# A nanobody against a DUF4873 domain-containing protein

The starting design was a nanobody (VHH) of 124 residues that sat with its CDR2 and CDR3 loops against a DUF4873 domain-containing protein from Actinomycetes. All structures and effects on binding described here were computed, not measured in a laboratory.

Target sequence: MSEAADESDYTGPVTLQLDGGTVDVEADLRGNFAPVDGRYHWYGRLRPSEALDELVGGKRATGTLETPTGSAPVTVSDRDLWGRYRVEGNGQPPYYLPKTLEEVEAQDREASE

Starting nanobody: QVQLVESGGGLVQAGGSLRLSCAASERISDSYDMGWFRQAPGKEREFVAAITLKFGSTDYADSVKGRFTISRDNNKNTISLQMNSLKPEDTAVYYCAANPAGYRRRRAESYLHWGQGTQVTVSS

Co-folded model of the target and the binder:
């Protein structure tokens, strides 16, 4: 999904760990800080893979998603017509995110008028 | 602070090939991407290709897919860009860059480390 990749905060390899095993796939992930609870909410799509279909089976599952910089709990669901699975989580994402208060505040000021 | 140095640019006829190299002054962490961006006159710097150093996973802009190949040589702290079937629209300054793996991989403004650039000119 090329249009989502340009807007992603993370594009690259991930390892999905579920009860039934693990799969290495490519993913496009992004997220936002929710003003209401102050938590980071992240989500995206795992690119299609026969191993991914065999592991997940089109069902909703939970596990761990890993990138080269970290890992986080993940929910996997919603296989689309192209064979991509939706992933999502809350809190610390599995990928690098600049988290210094100054960086976040600077981005917020530039986005607001 | 790591320094990136590009080489291999030059003048080539359309349909030809060039191989760019980027050497890092020291070994770059496996938790990083390295990649190539390019800037043509009057245009913004655009994504060309990237490779995740830990796994060798690659990503390409649609405009170069099938023609360009990015590769790594971890023993020499070097990545390369093999550019085949070159077109005049590939004319640009090519920049090597490095960033935490996957983080806004296609967005030039998010990359932390940059080389000085090397000119590639493709004549018709």
């Amino acid at each position: 999904m090329s249009e989502a990749a340009d807007e992603s905060d993370y594009t690259g390899p991930v390892t999905l760990q579920l009860d039934g095993g693990t799969v290495d796939v490519e993913a496009d992930l992004r997220g936002n800080f929710a003003p209401v609870d102050g938590r980071y909410h992240w989500y995206g799509r795992l690119r299609p893979s026969e191993a991914l279909d065999e592991l997940v089976g089109g069902k909703r599952a939970t596990g761990t998603l890993e990138t080269p910089t970290g890992s986080a709990p993940v929910t996997v669901s919603d296989r689309d017509l192209w064979g991509r699975y939706r992933v999502e989580g809350n809190g610390q994402p599995p990928y690098y995110l600049p988290k210094t208060l100054e960086e976040v505040e600077a981005q917020d000021r530039e986005a607001s008028e | 602070q790591v320094q990136l140095v590009e080489s291999g640019g030059g003048l080539v006829q359309a349909g030809g090939s060039l191989r760019l190299s980027c050497a890092a002054s020291e070994r770059i962490s496996d938790s990083y991407d390295m990649g190539w961006f390019r800037q043509a006159p009057g245009k913004e710097r655009e994504f060309v290709a990237a490779i995740t150093l830990k796994f060798g996973s690659t990503d390409y802009a649609d405009s170069v897919k099938g023609r360009f190949t990015i590769s790594r040589d971890n023993n020499k702290n070097t990545i390369s860009l093999q550019m085949n079937s070159l077109k005049p629209e590939d004319t640009a300054v090519y920049y090597c860059a490095a960033n935490p793996a996957g983080y806004r991989r296609r967005r030039a403004e998010s990359y932390l480390h940059w080389g000085q650039g090397t000119q590639v000119t493709v004549s018709s």

Numbering runs sequentially along each chain and follows no antibody scheme. CDR3 lay along a target strand, with backbone hydrogen bonds from binder G102 to target T11 and from binder R104 to target D9. Binder R104 to R107 formed a run of arginines facing the target's acidic N-terminal region. Nearby, binder P100 rested on target Y96, and binder Y103 on target Y96 and P98. CDR2 covered target P13 and P68 and reached target E26.

## Trial 1: S57G

The change S57G in CDR2 was predicted to weaken binding. Serine had rested against target P13 and hydrogen-bonded to target E26, whereas glycine made no lasting contact. Binder R107 also lost its packing against target E7. The small polar side chain probably helped seat CDR2, and the starting design remained the current lead.

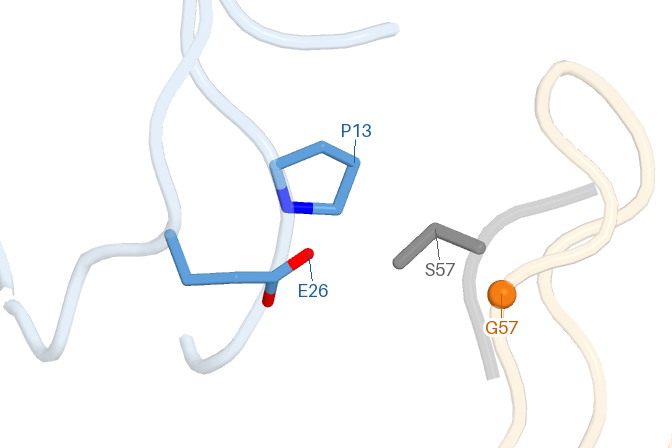
S57G is shown beside target P13 and E26, with the old side chain gray, the new residue orange and the target's residues blue. Here and below, any dashes link polar atoms that lie close in one sampled model; the text counts only contacts that most of the models share.

## Trial 2: R104K

With R104K in CDR3, the nanobody was expected to be a much weaker binder. Arginine had engaged target D9 through backbone pairing, packing and a salt bridge, and the lysine variant could not be placed reliably on the target. Since lysine keeps the positive charge, arginine's longer reach or flat guanidinium group may have mattered. The change was dropped.

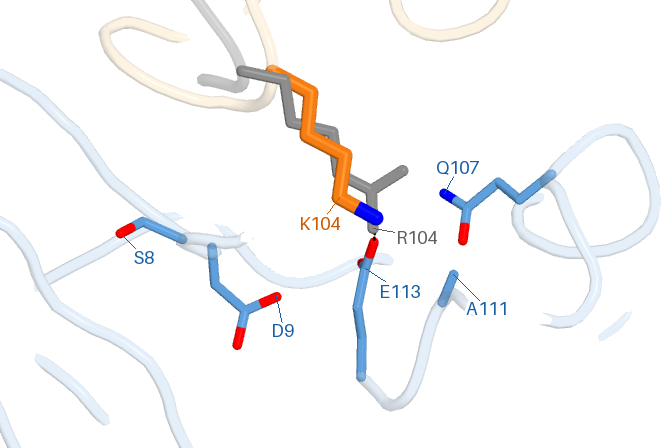
R104K is shown with target S8, D9, Q107, A111 and E113.

## Trial 3: R106Y

The change R106Y in CDR3 was predicted to strengthen binding. Arginine had formed a salt bridge with target D6; tyrosine instead lay against target A5 in the helix and T11 in the strand. A ring covering these small, methyl-bearing side chains plausibly offered more than an ion pair competing with water. This variant became the current lead.

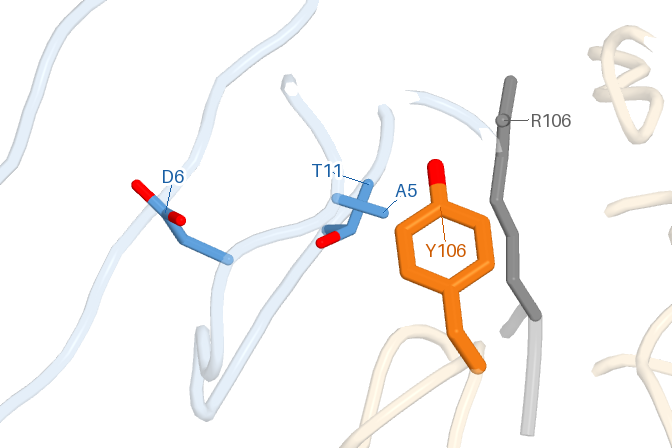
R106Y is shown with target A5, D6 and T11.

## Trial 4: Y106E

At the same position, Y106E was predicted to weaken binding greatly. Tyrosine's contacts with target A5 and T11 gave way to an uncertain binding arrangement. Glutamate lacks the broad ring and would bring negative charge near target D6, either of which could explain the loss. The current lead kept Y106.

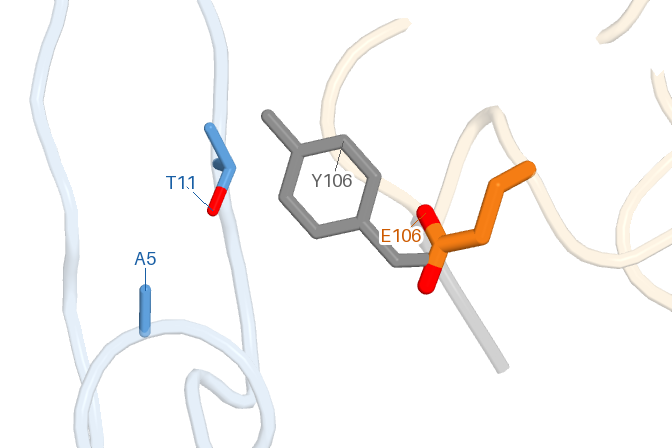
Y106E is shown with target A5 and T11.

## Trial 5: Y111R

Further along CDR3, Y111R was expected to give a far weaker binder. The tyrosine had made no persistent target contact, yet the variant had no dependable pose. Contacts did not explain this result, though the ring may have supported the loop's own fold. The current lead was retained.

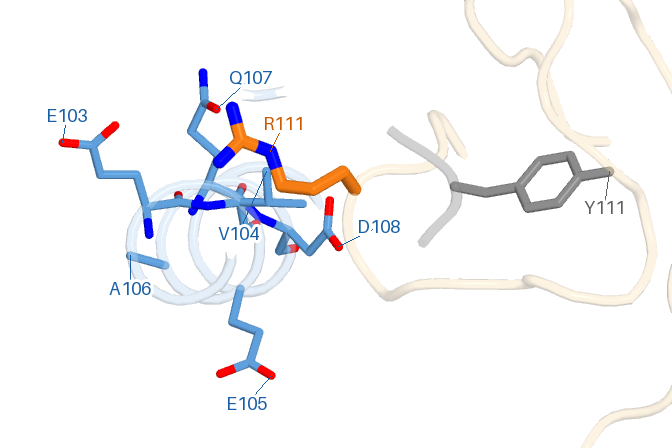
Y111R is laid onto the earlier design's pose, beside target E103 through D108.

## Trial 6: S110D

The neighbouring change S110D was predicted to weaken binding sharply and was not kept. Serine had not steadily touched the target, and the aspartate variant's placement was unresolved. Added negative charge might suit this acidic target poorly, but no lost side-chain contact accounted for the result.

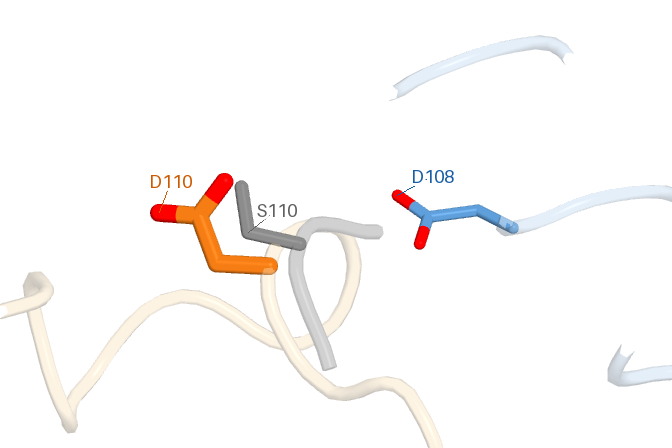
S110D is overlaid on the earlier design's pose, with target D108.

## Trial 7: G102A

The G102A variant was expected to be a much weaker binder. This CDR3 glycine had paired its backbone with target T11, and with alanine no well-defined complex emerged. Glycine fits tight spaces and adopts backbone angles that other residues resist, so even a methyl group may have disturbed the pairing. Glycine stayed.

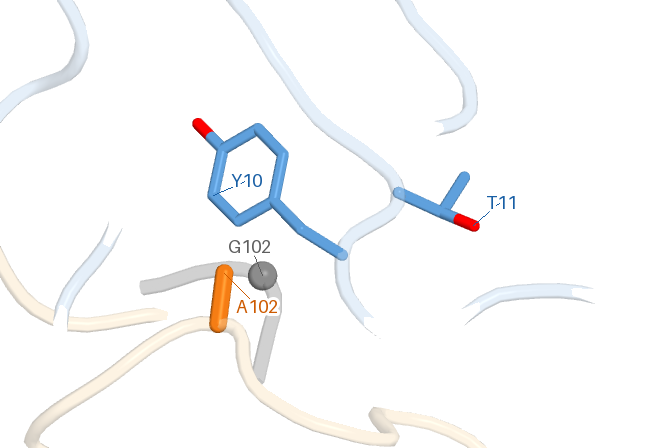
G102A is shown with target Y10 and T11.

## Trial 8: R107P

R107P in CDR3 was predicted to weaken binding severely and was discarded. In the current lead this arginine only grazed target E7, so its contacts did little to explain why the variant lacked a settled pose. Proline restricts the backbone and removes its amide hydrogen, which may have distorted the loop.

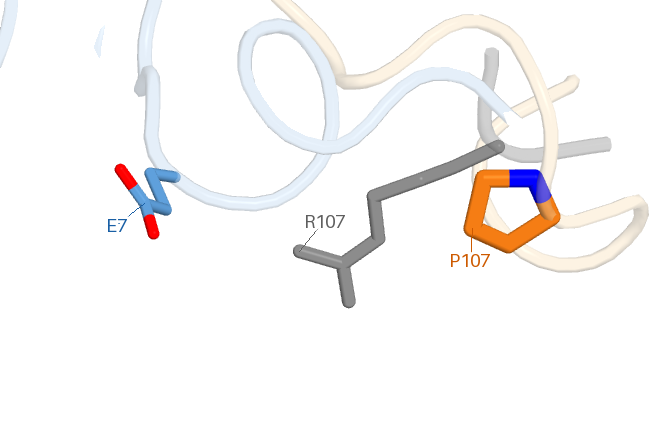
R107P is shown with target E7.

## Trial 9: R104Y

With R104Y, the design was expected to be a far weaker binder. Arginine's hold on target D9 was replaced by no reliable arrangement. Tyrosine can pack and donate a hydrogen bond, but it has no positive charge to pair with aspartate, a likely part of the cost. The current lead stood.

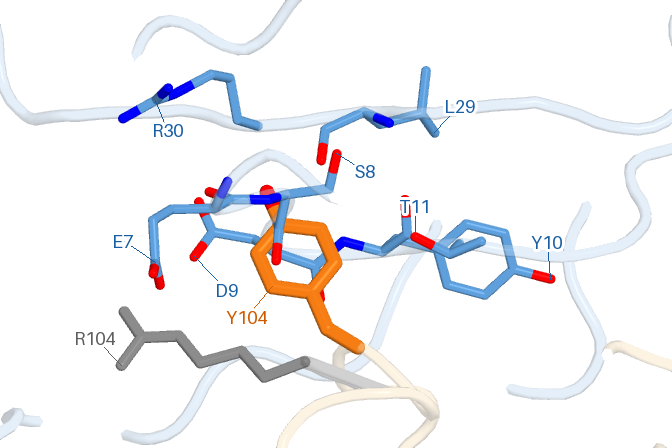
R104Y is laid onto the earlier design's pose, with target E7 through T11, L29 and R30.

## Trial 10: R105V

The CDR3 change R105V was predicted to weaken binding greatly. Arginine had lain against target T11 and hydrogen-bonded to its backbone, while the valine variant could not be positioned with confidence. Valine's short, nonpolar side chain cannot make that bond and probably lacked the reach to pack similarly. Binder R105 was kept.

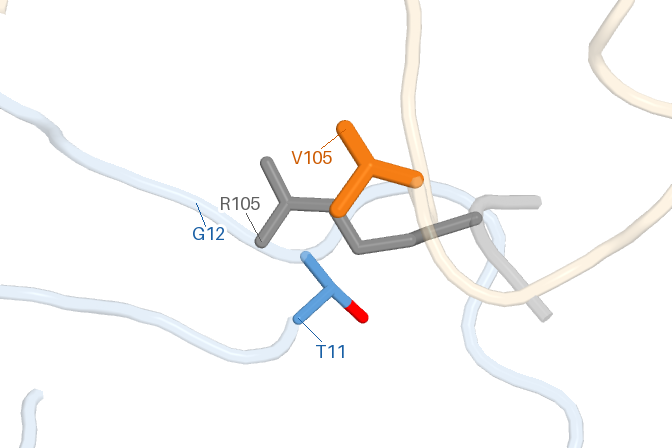
R105V is overlaid on the earlier design's pose, with target T11 and G12.

## Trial 11: R104L

R104L was expected to produce a much weaker binder and was set aside. Leucine could mimic the hydrocarbon stem of arginine, but not the tip that paired with target D9, and the variant found no clear seat on the target. Nonpolar packing alone appeared insufficient here.

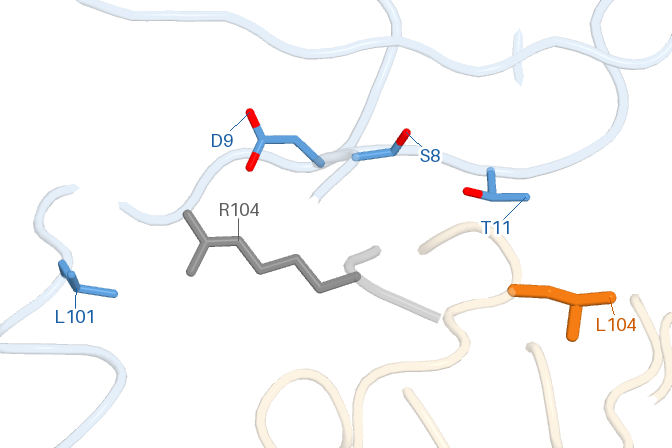
R104L is laid onto the earlier design's pose, with target S8, D9, T11 and L101.

## Trial 12: R104I

The change R104I was predicted to weaken binding sharply. Isoleucine generally favors strand conformations, yet no trustworthy pose preserved the backbone pairing with target D9. Together with lysine, tyrosine and leucine, it suggested that this site needed arginine's combination of charge, shape and hydrogen bonding. The current lead kept R104.

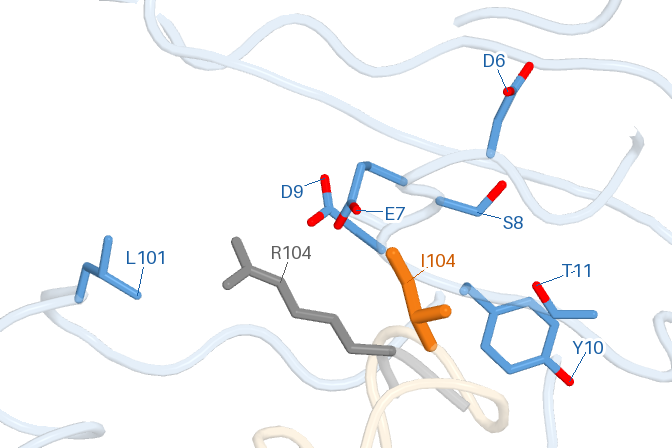
R104I is overlaid on the earlier design's pose, with target D6 through T11 and L101.

## Trial 13: G102N

A nanobody carrying G102N was expected to be a far weaker binder. Where glycine had bonded to the backbone of target T11, asparagine left the complex poorly defined. Asparagine tolerates some of glycine's unusual backbone angles, so this result and that for alanine pointed toward a lack of room for a side chain. The change was dropped.

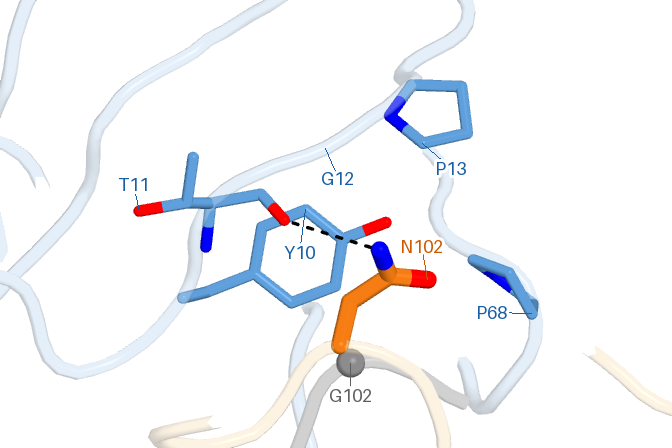
G102N is shown with target Y10 through P13 and P68.

## Trial 14: D59L

In CDR2, D59L was predicted to weaken binding greatly. Aspartate had only brushed target T11. Leucine packed against target A4, but binder Y106 lost its contact with target T11. The new nonpolar contact may have shifted the interface at the expense of a more useful one, and the current lead kept D59.

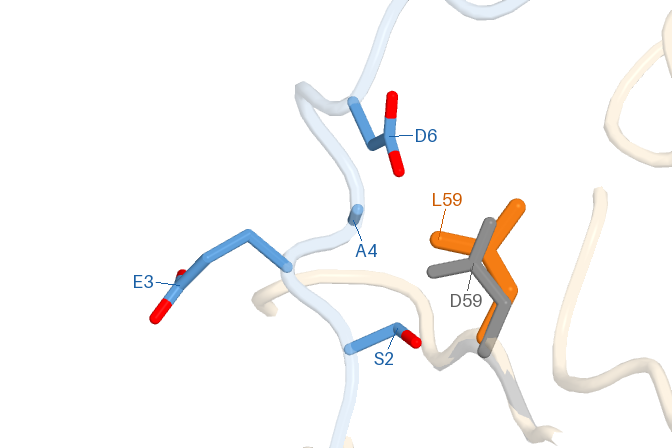
D59L is shown with the old binder laid onto the new pose, beside target S2, E3, A4 and D6.

## Trial 15: Y103R

The Y103R variant was expected to be a much weaker binder and was not adopted. This CDR3 tyrosine had nestled against target Y96 and P98, and with arginine the nanobody's placement became doubtful. Aromatic rings pack well against proline and one another, and extra positive charge apparently could not replace that fit, even on an acidic target.

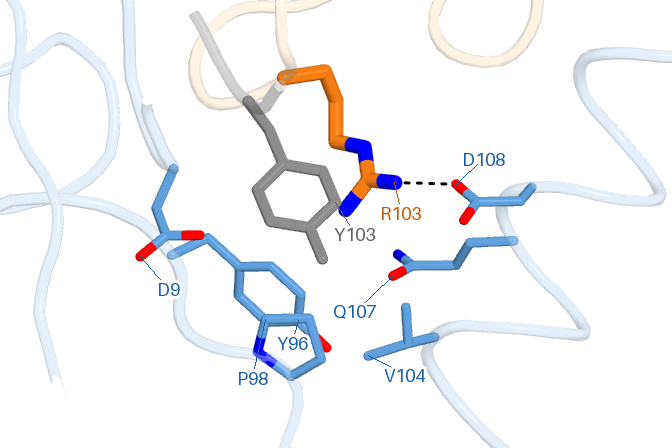
Y103R is shown with target D9, Y96, P98, V104, Q107 and D108.

## Trial 16: Y111Q

Y111Q was predicted to weaken binding severely, leaving the current lead unchanged. The variant had no dependable pose, although tyrosine had no stable target contact to lose. Since neutral glutamine and charged arginine both fared poorly, loss of the ring's support for CDR3 was a plausible cause, though the contacts could not establish it.

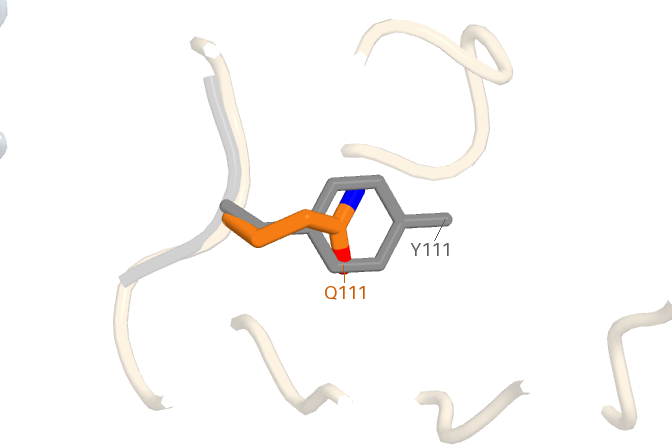
Y111Q is laid onto the earlier design's pose, with no target residue close enough to draw.

## Trial 17: T52S

The CDR2 change T52S was predicted to strengthen binding. Serine kept threonine's contact with target P13. Binder F55 gained packing against target V14 and D24, while binder S57 lost its contact with target P13. Removing a methyl group may have let the loop settle so that the phenylalanine covered more of the target's strands. The change was carried forward.

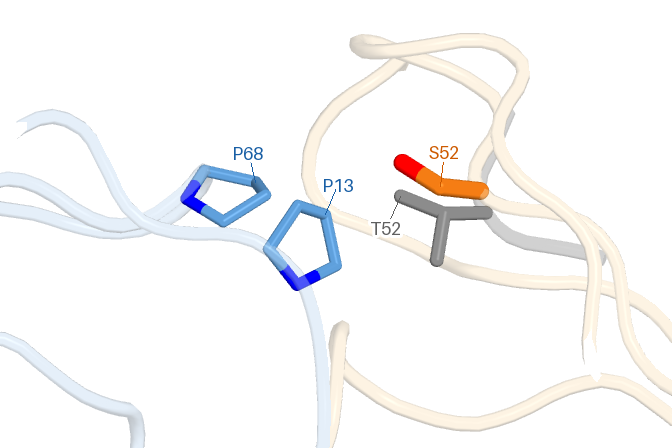
T52S is shown with target P13 and P68.

## The final design

The best design was R106Y+T52S. It was expected to be a far stronger binder than the starting nanobody, and its interface was modelled with confidence. That interface also included a salt bridge from binder K54 to target E66.

Final nanobody: QVQLVESGGGLVQAGGSLRLSCAASERISDSYDMGWFRQAPGKEREFVAAISLKFGSTDYADSVKGRFTISRDNNKNTISLQMNSLKPEDTAVYYCAANPAGYRRYRAESYLHWGQGTQVTVSS

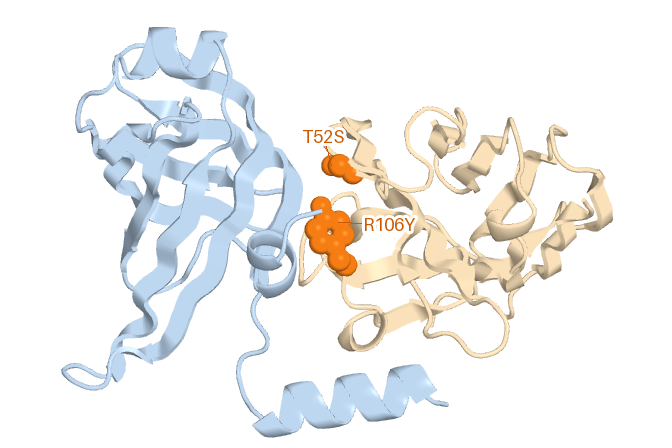
The whole final complex is shown with the target pale blue, the binder pale orange and the side chains changed by R106Y+T52S as orange spheres.

## What this target wants from a binder

The predictions favored a CDR3 that paired its backbone with the target strand at D9 and T11. On the binder, this called for glycine at 102, arginine at 104 to engage target D9, and a long side chain such as arginine at 105. Tyrosine was favored at binder 103, against target Y96 and P98, and at binder 106, across target A5 and T11.

In CDR2, they favored a small serine at 52 against target P13 and a serine at 57 to hydrogen-bond with target E26. Binder F55 spread over target P13, V14, D24 and P68, although no alternative was tried there.

The predictions argued against adding a side chain at binder 102, replacing binder R104 even with lysine, or placing acidic residues at binder 106 or 110. They also disfavored proline at binder 107, leucine at binder 59 and loss of the ring at binder 111, so a position with little or no target contact was not necessarily free to change.